The surface this binder covers lies at the N-terminal end of serine O-acetyltransferase from Enterocloster clostridioformis. It is a mostly helical stretch, interrupted by a short loop, with a mixture of greasy, aromatic and basic side chains.

Target sequence: MKFEKVFHKGREHFLKNHKIRSKIYSLFCRMFFHCDIPFKTDIDKSVYFCHDAFGVVINPNARIMGGGGVIQNGVLIGEIDDSHRAPIIKEGAFIGARAIILGPVVVGKNSKIGAGSVVLQDVPDGCTAVGNPARIIYK

The starting point is a 63-residue minibinder: GFSEDDLKDAQAVFVAVAEEPDEDGNPGALIYIDKDGDLIEFNAKTKEEAEKMKEAARKFKEQ

Structure prediction before any mutation:
Amino acid sequence: MKFEKVFHKGREHFLKNHKIRSKIYSLFCRMFFHCDIPFKTDIDKSVYFCHDAFGVVINPNARIMGGGGVIQNGVLIGEIDDSHRAPIIKEGAFIGARAIILGPVVVGKNSKIGAGSVVLQDVPDGCTAVGNPARIIYK
Amino acid sequence: GFSEDDLKDAQAVFVAVAEEPDEDGNPGALIYIDKDGDLIEFNAKTKEEAEKMKEAARKFKEQ
């Protein structure tokens, strides 16, 4: 049983306004996978969550686009202050374990975020961001 | 249909029953993890079925 299968089934119920089923799937994800990822969050079905999303927290306003992107365990994707804008993760991005991505930033296509990095600025397509605060390694 | 026997080999069970049915008119639902690790979903069509599911889940937790 994989996190992605359960999450996207729960999100299907959420989008169809199946409130009771959506609630059960939400509780299951939190209790069984130990993550906090709202079904409101726009996450493409092709995104892979390492370790079944253990420790992952994602703001409902985030968008995670397809193209086979990877999110490792313990990743935090969130807003900064009361902006109500959250990160956009573009296709194929690789987000390393325990990385923190905050604010209205764009993580580019096929970019790589180093494990434990704190990303507070846009990451261009194909580039690597590492460190706290993260610096861009251009390719 | 749902039966208590569906839960005999279950690894985990989750149930919700609502005072008001959802948009499909379903007052409750049950999901469980079978012996093979697959997630199985049942929807209650009536309050009686929902209470039956709730009672079955309660018995499962008492083992």
């Amino acid at each position: 049983m994989k996190f992605e299968k359960v999450f996207h089934k729960g999100r299907e119920h959420f989008l169809k306004n199946h409130k009771i089923r959506s609630k059960i799937y939400s509780l299951f994800c939190r209790m069984f996978f130990h993550c906090d990822i709202p079904f409101k969050t726009d996450i493409d079905k092709s995104v892979y969550f390492c370790h079944d999303a253990f420790g992952v927290v994602i703001n409902p306003n985030a968008r995670i686009m397809g193209g086979g992107g990877v999110i490792q365990n313990g990743v935090l994707i969130g807003e900064i202050d009361d902006s109500h804008r959250a990160p956009i993760i573009k296709e194929g991005a690789f987000i390393g374990a325990r990385a923190i991505i905050l604010g209205p930033v764009v993580v580019g296509k096929n970019s790589k975020i180093g494990a434990g990095s704190v990303v507070l600025q846009d990451v261009p397509d194909g580039c690597t961001a590492v460190g706290n605060p993260a610096r861009i390694i251009y390719k | 249909g749902f039966s208590e026997d569906d839960l005999k080999d279950a690894q985990a069970v989750f149930v919700a029953v609502a005072e008001e049915p959802d948009e499909d008119g379903n007052p409750g639902a049950l999901i469980y993890i079978d012996k093979d690790g697959d997630l199985i979903e049942f929807n209650a069509k009536t309050k009686e079925e929902a209470e039956k599911m709730k009672e079955a889940a309660r018995k499962f937790k008492e083992q």

Every structure and outcome here is computed, and none comes from a binding measurement. Substitutions always refer to the binder. Each design is built on the best one so far, called the reference, and compared with it. The first reference is the starting sequence, which has no reliably predicted placement on the target.

The first design combines E23A and D24R in a binder loop with L30R in the second strand, and it is inferior by the score. Neither version docks convincingly, so there are no contacts to compare. The substitutions make the binder much more positive, which may be a poor match for a surface rich in lysine and arginine.

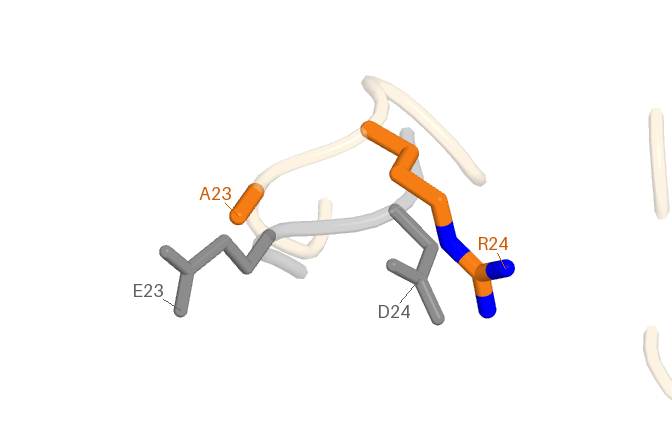
E23A and D24R, with the old binder overlaid on the new pose and no target residue near enough to draw; close-ups show old side chains in gray, new ones in orange and target residues in blue. Only one of the repeated predictions is pictured each time, with dashes for its possible hydrogen bonds; only those that persist from model to model count as bonds in the text.

E23R with D24T is also expected to hurt. The same acidic loop residues are removed and the placement stays uncertain. Charge is again a plausible reason, though no contact confirms it.

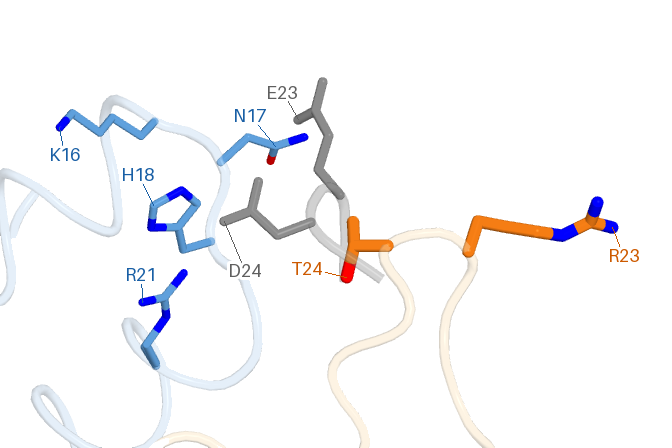
E23R and D24T, with the target's K16, N17, H18 and R21.

For F14W, N26D and E41Y, the predicted effect is negative. These enlarge an aromatic on the first strand, add an acid to the loop and remove one from the third strand. With no dependable pose before or after, the loss remains unexplained.

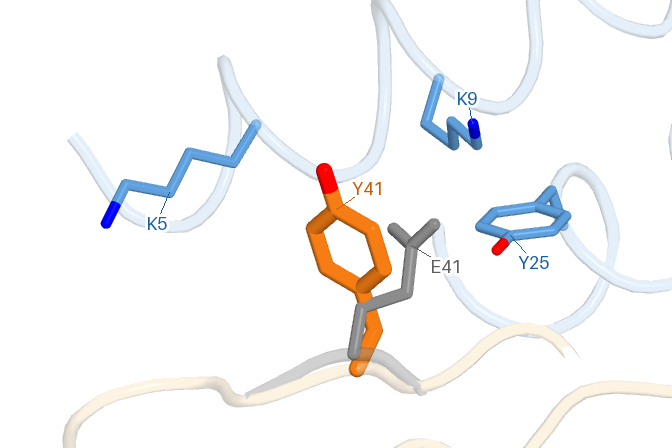
E41Y near the target's K5, K9 and Y25, with the old binder overlaid on the new pose.

N26Y together with I31V is predicted to be helpful, and the binder now takes up a defined position. Y26 in the loop rests against the target's R21, while V31 on the second strand meets the target's I24 and F28. An aromatic ring can lie along an arginine, and valine suits a hydrophobic helix face, but the credit cannot be divided. This becomes the reference.

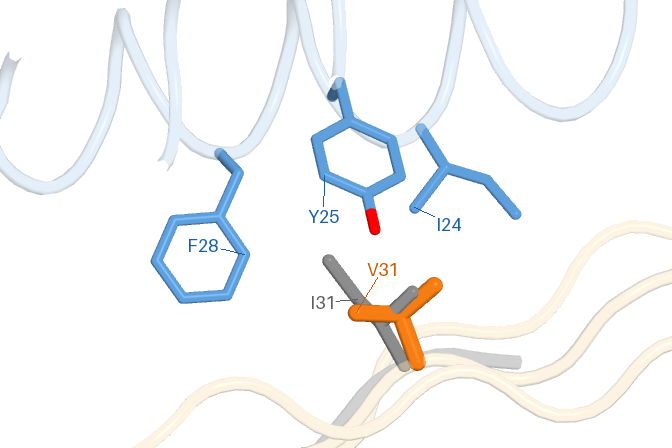
I31V, with the target's I24, Y25 and F28.

P27A plus A29S is predicted to be harmless, with no real gain either. Binder position 27 only grazes the target's I20, whether proline or alanine. A29 leans on the target's R21, whereas serine merely brushes I20, R21 and I24, and the binder's N43 also loses touch with R21. These contacts seem dispensable here, and the reference is unchanged.

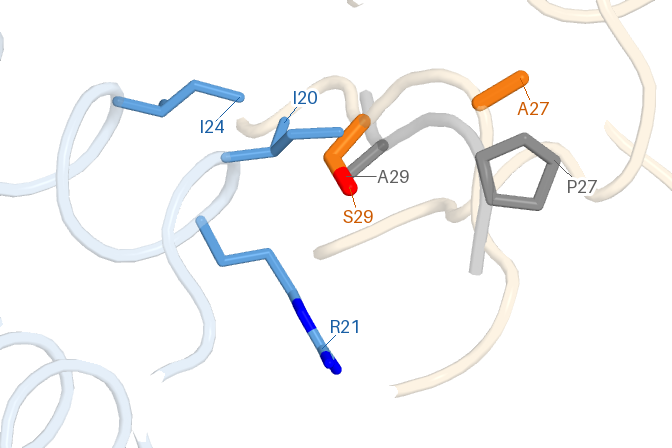
P27A and A29S beside the target's I20, R21 and I24.

The design with Y26I, G28D and V31S is predicted to bind more weakly, and its placement becomes uncertain. It gives up the ring against the target's R21, adds a charge where glycine skims the target's I20, and puts a hydroxyl where valine meets the target's I24 and F28. Any of these could be costly.

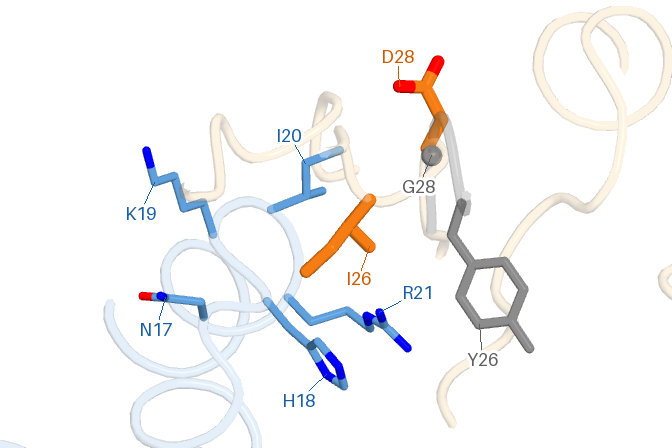
Y26I and G28D, overlaid on the earlier pose, with target residues N17 through R21.

E23Q, A29V and L39W together are expected to hurt. In the reference, E23 touches the target's N17, A29 touches its R21, and L39 on the third strand nestles among its V6, Y25 and F28. The variant has no trustworthy pose. Tryptophan may be too large for the leucine's space, although the other substitutions could contribute.

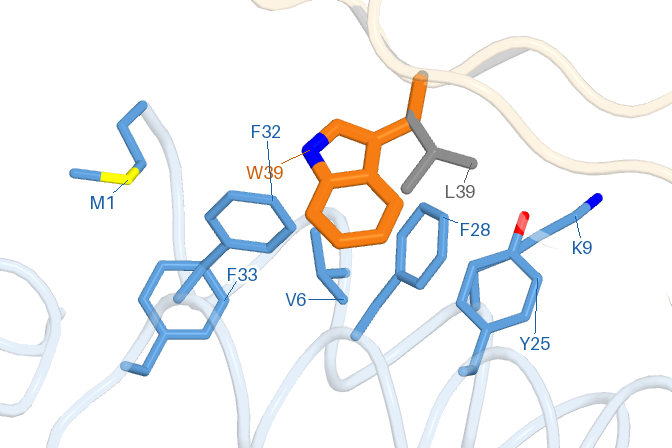
L39W, with the target's M1, V6, K9, Y25, F28, F32 and F33.

With D22F and E41T, the predicted effect is strongly negative. The binder's D22 hydrogen bonds to the target backbone at K19 and I20, and its E41 to the target's H13 and Y25. Both also form salt bridges with the target's R21. Phenylalanine and threonine cannot replace that charge pairing, which probably explains why the defined pose disappears.

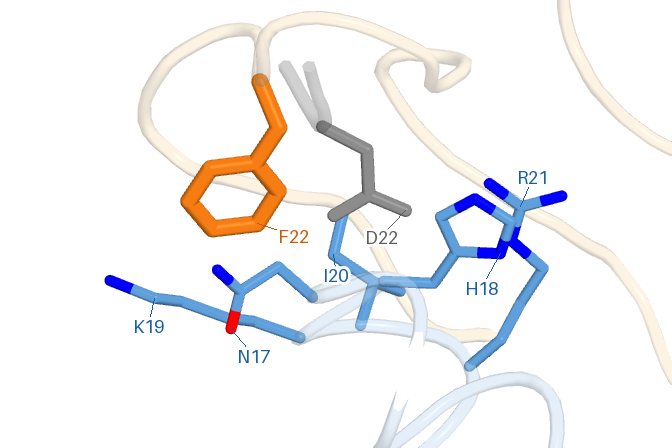
D22F, overlaid on the earlier pose, with target residues N17 through R21.

L39V with E41Y is far inferior by the score, and again the binder cannot be placed reliably. Valine has less reach than leucine toward the target's V6, Y25 and F28. Tyrosine can hydrogen bond, but it is bulky and lacks the charge that pairs E41 with the target's R21. Either change could undermine the third strand's hold.

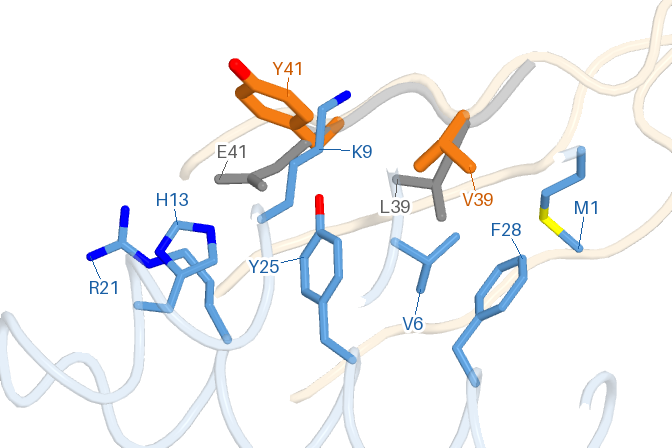
L39V and E41Y, overlaid on the earlier pose, with target residues including V6, H13, R21, Y25 and F28.

Next come V31L and I33V, both on the second strand, and the pair is predicted to bind more tightly. L31 keeps the target's I24 and F28 and adds Y25, while V33 keeps its F28 and F32 and adds M1. Elsewhere, the binder's A29 shifts from the target's R21 to I24, its L39 picks up M1, and its F14 lets go of F32. Lengthening one side chain while trimming its neighbor seems to seat the sheet better on the helix. Both substitutions enter the reference.

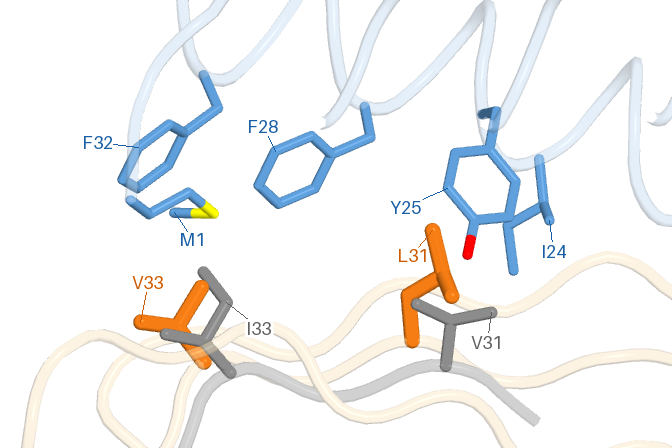
V31L and I33V, with the target's M1, I24, Y25, F28 and F32.

D22S, G28A and L31F are predicted to be very harmful as a set, leaving no credible pose. In this reference, D22 and G28 only skim the target around I20, while L31 sits against its I24, Y25 and F28. A rigid ring may not fit there, but losing the acid or the glycine's backbone freedom could matter too.

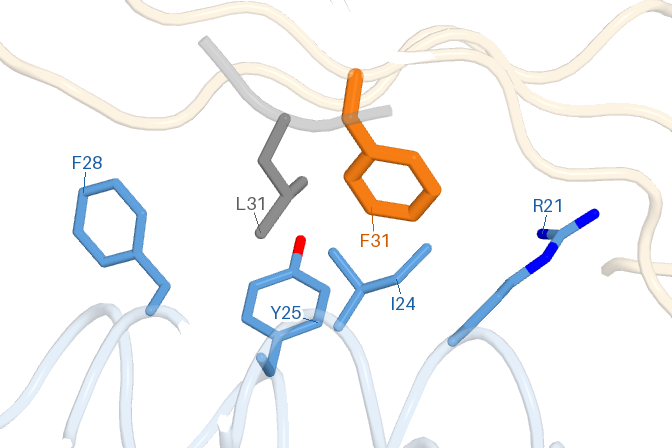
L31F, with the target's R21, I24, Y25 and F28.

F14A with L30R is expected to hurt badly, and the docking becomes unreliable. The binder's F14 covers the target's I24, L27, F28 and M31, a greasy patch that alanine is too small to span. L30 hardly reaches the target's I24, so any harm from arginine may come through charge or the binder's own fold.

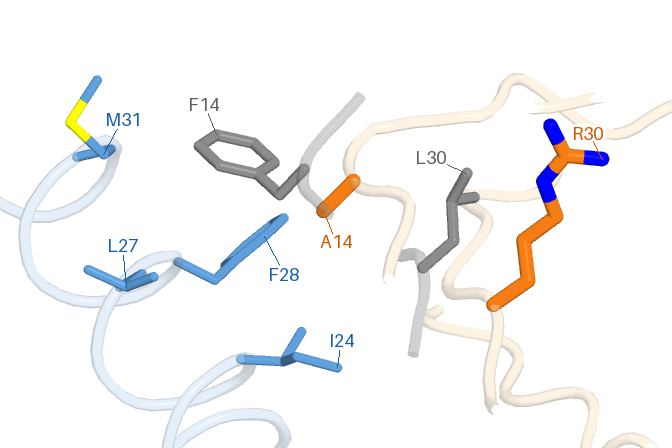
F14A and L30R, with the target's I24, L27, F28 and M31.

The combination of A16I, F42V and N43W is superior by the score. On the first strand, alanine reaches only the target's I24, whereas isoleucine also meets K23 and L27. On the third, asparagine touches the target's R21, and tryptophan extends that to I24 and Y25. Binder position 42 has no lasting contact either way. Broader nonpolar coverage is the likely benefit, though no substitution is isolated, and all three carry forward.

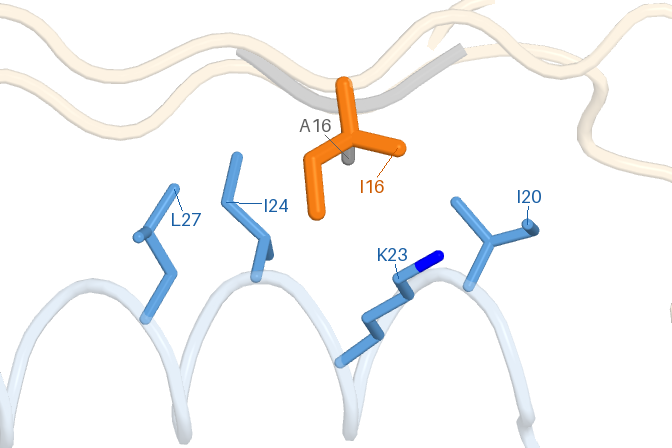
A16I, with the target's I20, K23, I24 and L27.

L30E and E41Y give a design predicted to bind much more weakly, with no settled position. E41 in the reference lies against the target's Y25 and hydrogen bonds to it, while L30 is marginal to the interface. Every design that replaces E41 has fared worse, which suggests the glutamate matters, although it is never changed alone.

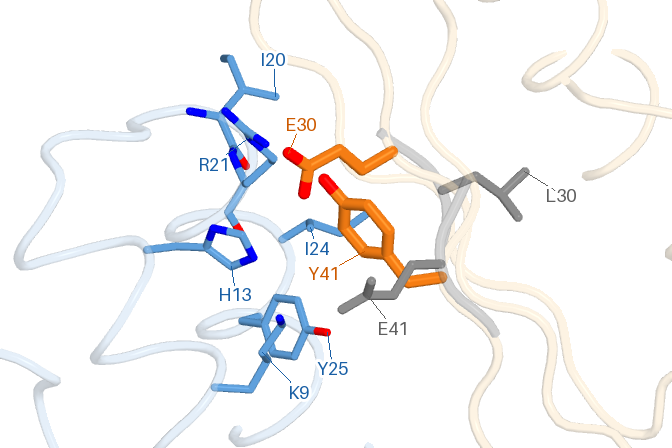
L30E and E41Y, overlaid on the earlier pose, with target residues including K9, H13, I24 and Y25.

The predicted effect of Y26F, L30W and L31K is sharply negative, and the pose is lost. Phenylalanine keeps a ring that could meet the target's R21, and tryptophan adds bulk at a position with little contact. Lysine is the likeliest problem, since it puts a charge where leucine fits against the target's I24, Y25 and F28.

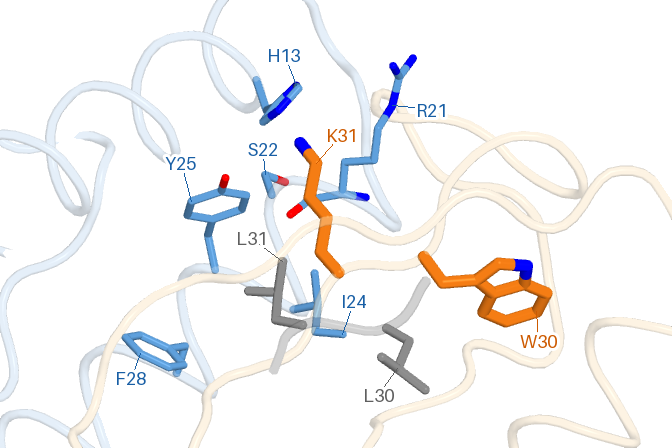
L30W and L31K, overlaid on the earlier pose, with target residues including I24, Y25 and F28.

D24L, A29Y and G37W make a design that is far inferior by the score and cannot be placed with confidence. Leucine removes D24's salt bridge to the target's R21, where the aspartate also touches H18. The other substitutions put large rings in place of small residues near the target's I24 and M1. Lost charge pairing and crowding are both plausible.

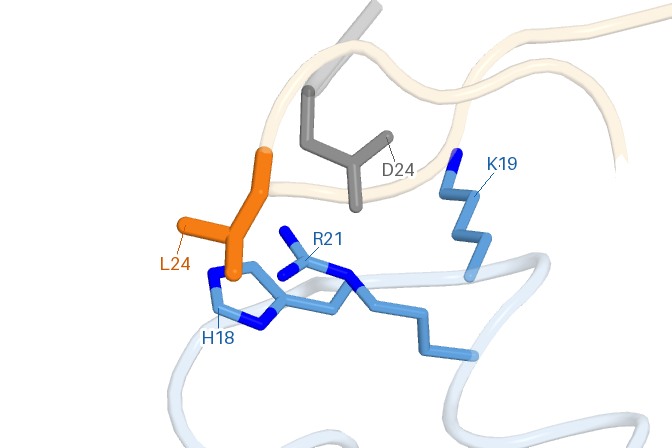
D24L, overlaid on the earlier pose, with the target's H18, K19 and R21.

Y26N with D38N is expected to help. Binder position 26 returns to its original asparagine, which hydrogen bonds to the target's R21 where tyrosine simply lay against it. Position 38 has no persistent target contact with either residue. The new bond is an appealing explanation, but an indirect effect of D38N cannot be excluded. This is the new reference.

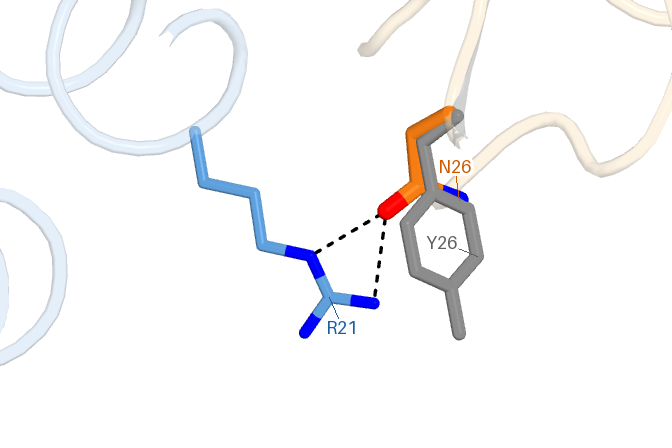
Y26N, with the target's R21.

D22S with N26Y is predicted to be very harmful, although the binder keeps a defined pose. D22 rests on the target's I20 and hydrogen bonds to its backbone, while serine scarcely reaches it. Y26 trades the hydrogen bond to the target's R21 for plain contact. Since tyrosine served in earlier references, losing D22 may account for much of the drop.

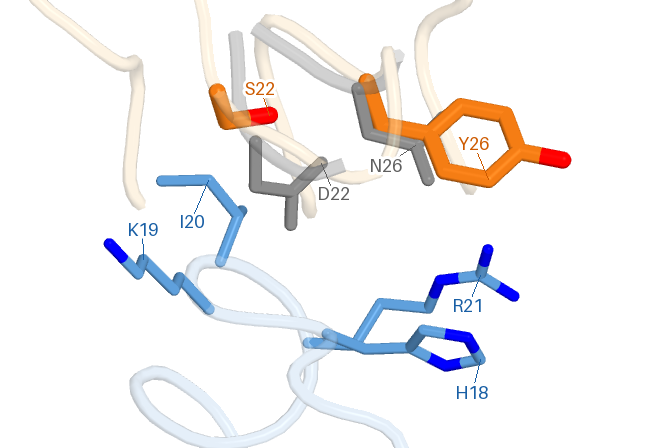
D22S and N26Y, with the target's H18, K19, I20 and R21.

The design carrying D24E and L39F is predicted to bind far more weakly, and its pose is no longer dependable. Both substitutions look conservative, but glutamate lengthens the side chain that forms a salt bridge with the target's R21, and phenylalanine must fit where leucine meets the target's M1, V6, Y25 and F28. Shape probably matters at one or both sites.

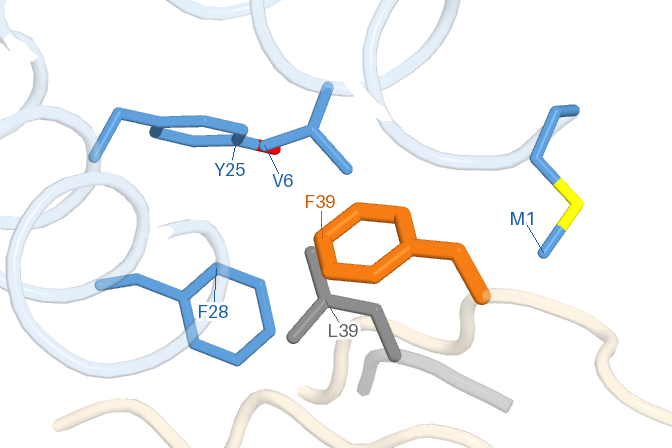
L39F, with the target's M1, V6, Y25 and F28.

The best design overall is the one made by Y26N and D38N. It differs from the start by A16I, I31L, I33V, D38N, F42V and N43W, is far superior by the score, and has a confidently predicted interface.

Final sequence: GFSEDDLKDAQAVFVIVAEEPDEDGNPGALLYVDKDGNLIEVWAKTKEEAEKMKEAARKFKEQ

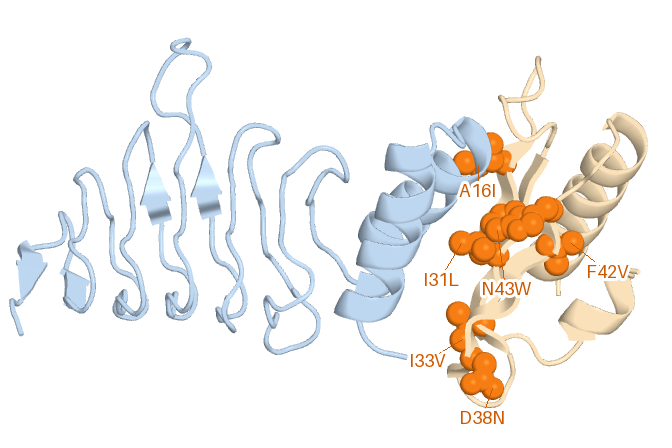
The final complex, with the target in pale blue, the binder in pale orange and side chains that differ from the start as orange spheres.

The predictions favor a binder that lays a hydrophobic sheet face over the target's I24, Y25, L27 and F28. On the binder, that means phenylalanine at 14, isoleucine at 16, a small alanine at 29, leucine at 31 and valine at 33. Leucine at 39 extends the contact to the target's M1 and V6, and tryptophan at 43 covers its R21 and Y25.

Around that core, they favor polar side chains matched to the target's basic rim. The binder's D22 bonds to the backbone of the target's I20, its E23 to N17, and its D24 and N26 engage R21. Its E41 pairs with the target's K9 and hydrogen bonds to Y25.

The predictions argue against removing the acids at binder positions 22, 24 and 41, adding positive charge, shrinking F14, putting polar residues at 31, or forcing aromatic rings into 29, 31 or 39. Because the substitutions come in groups, the overall pattern is better supported than the preference at any single position.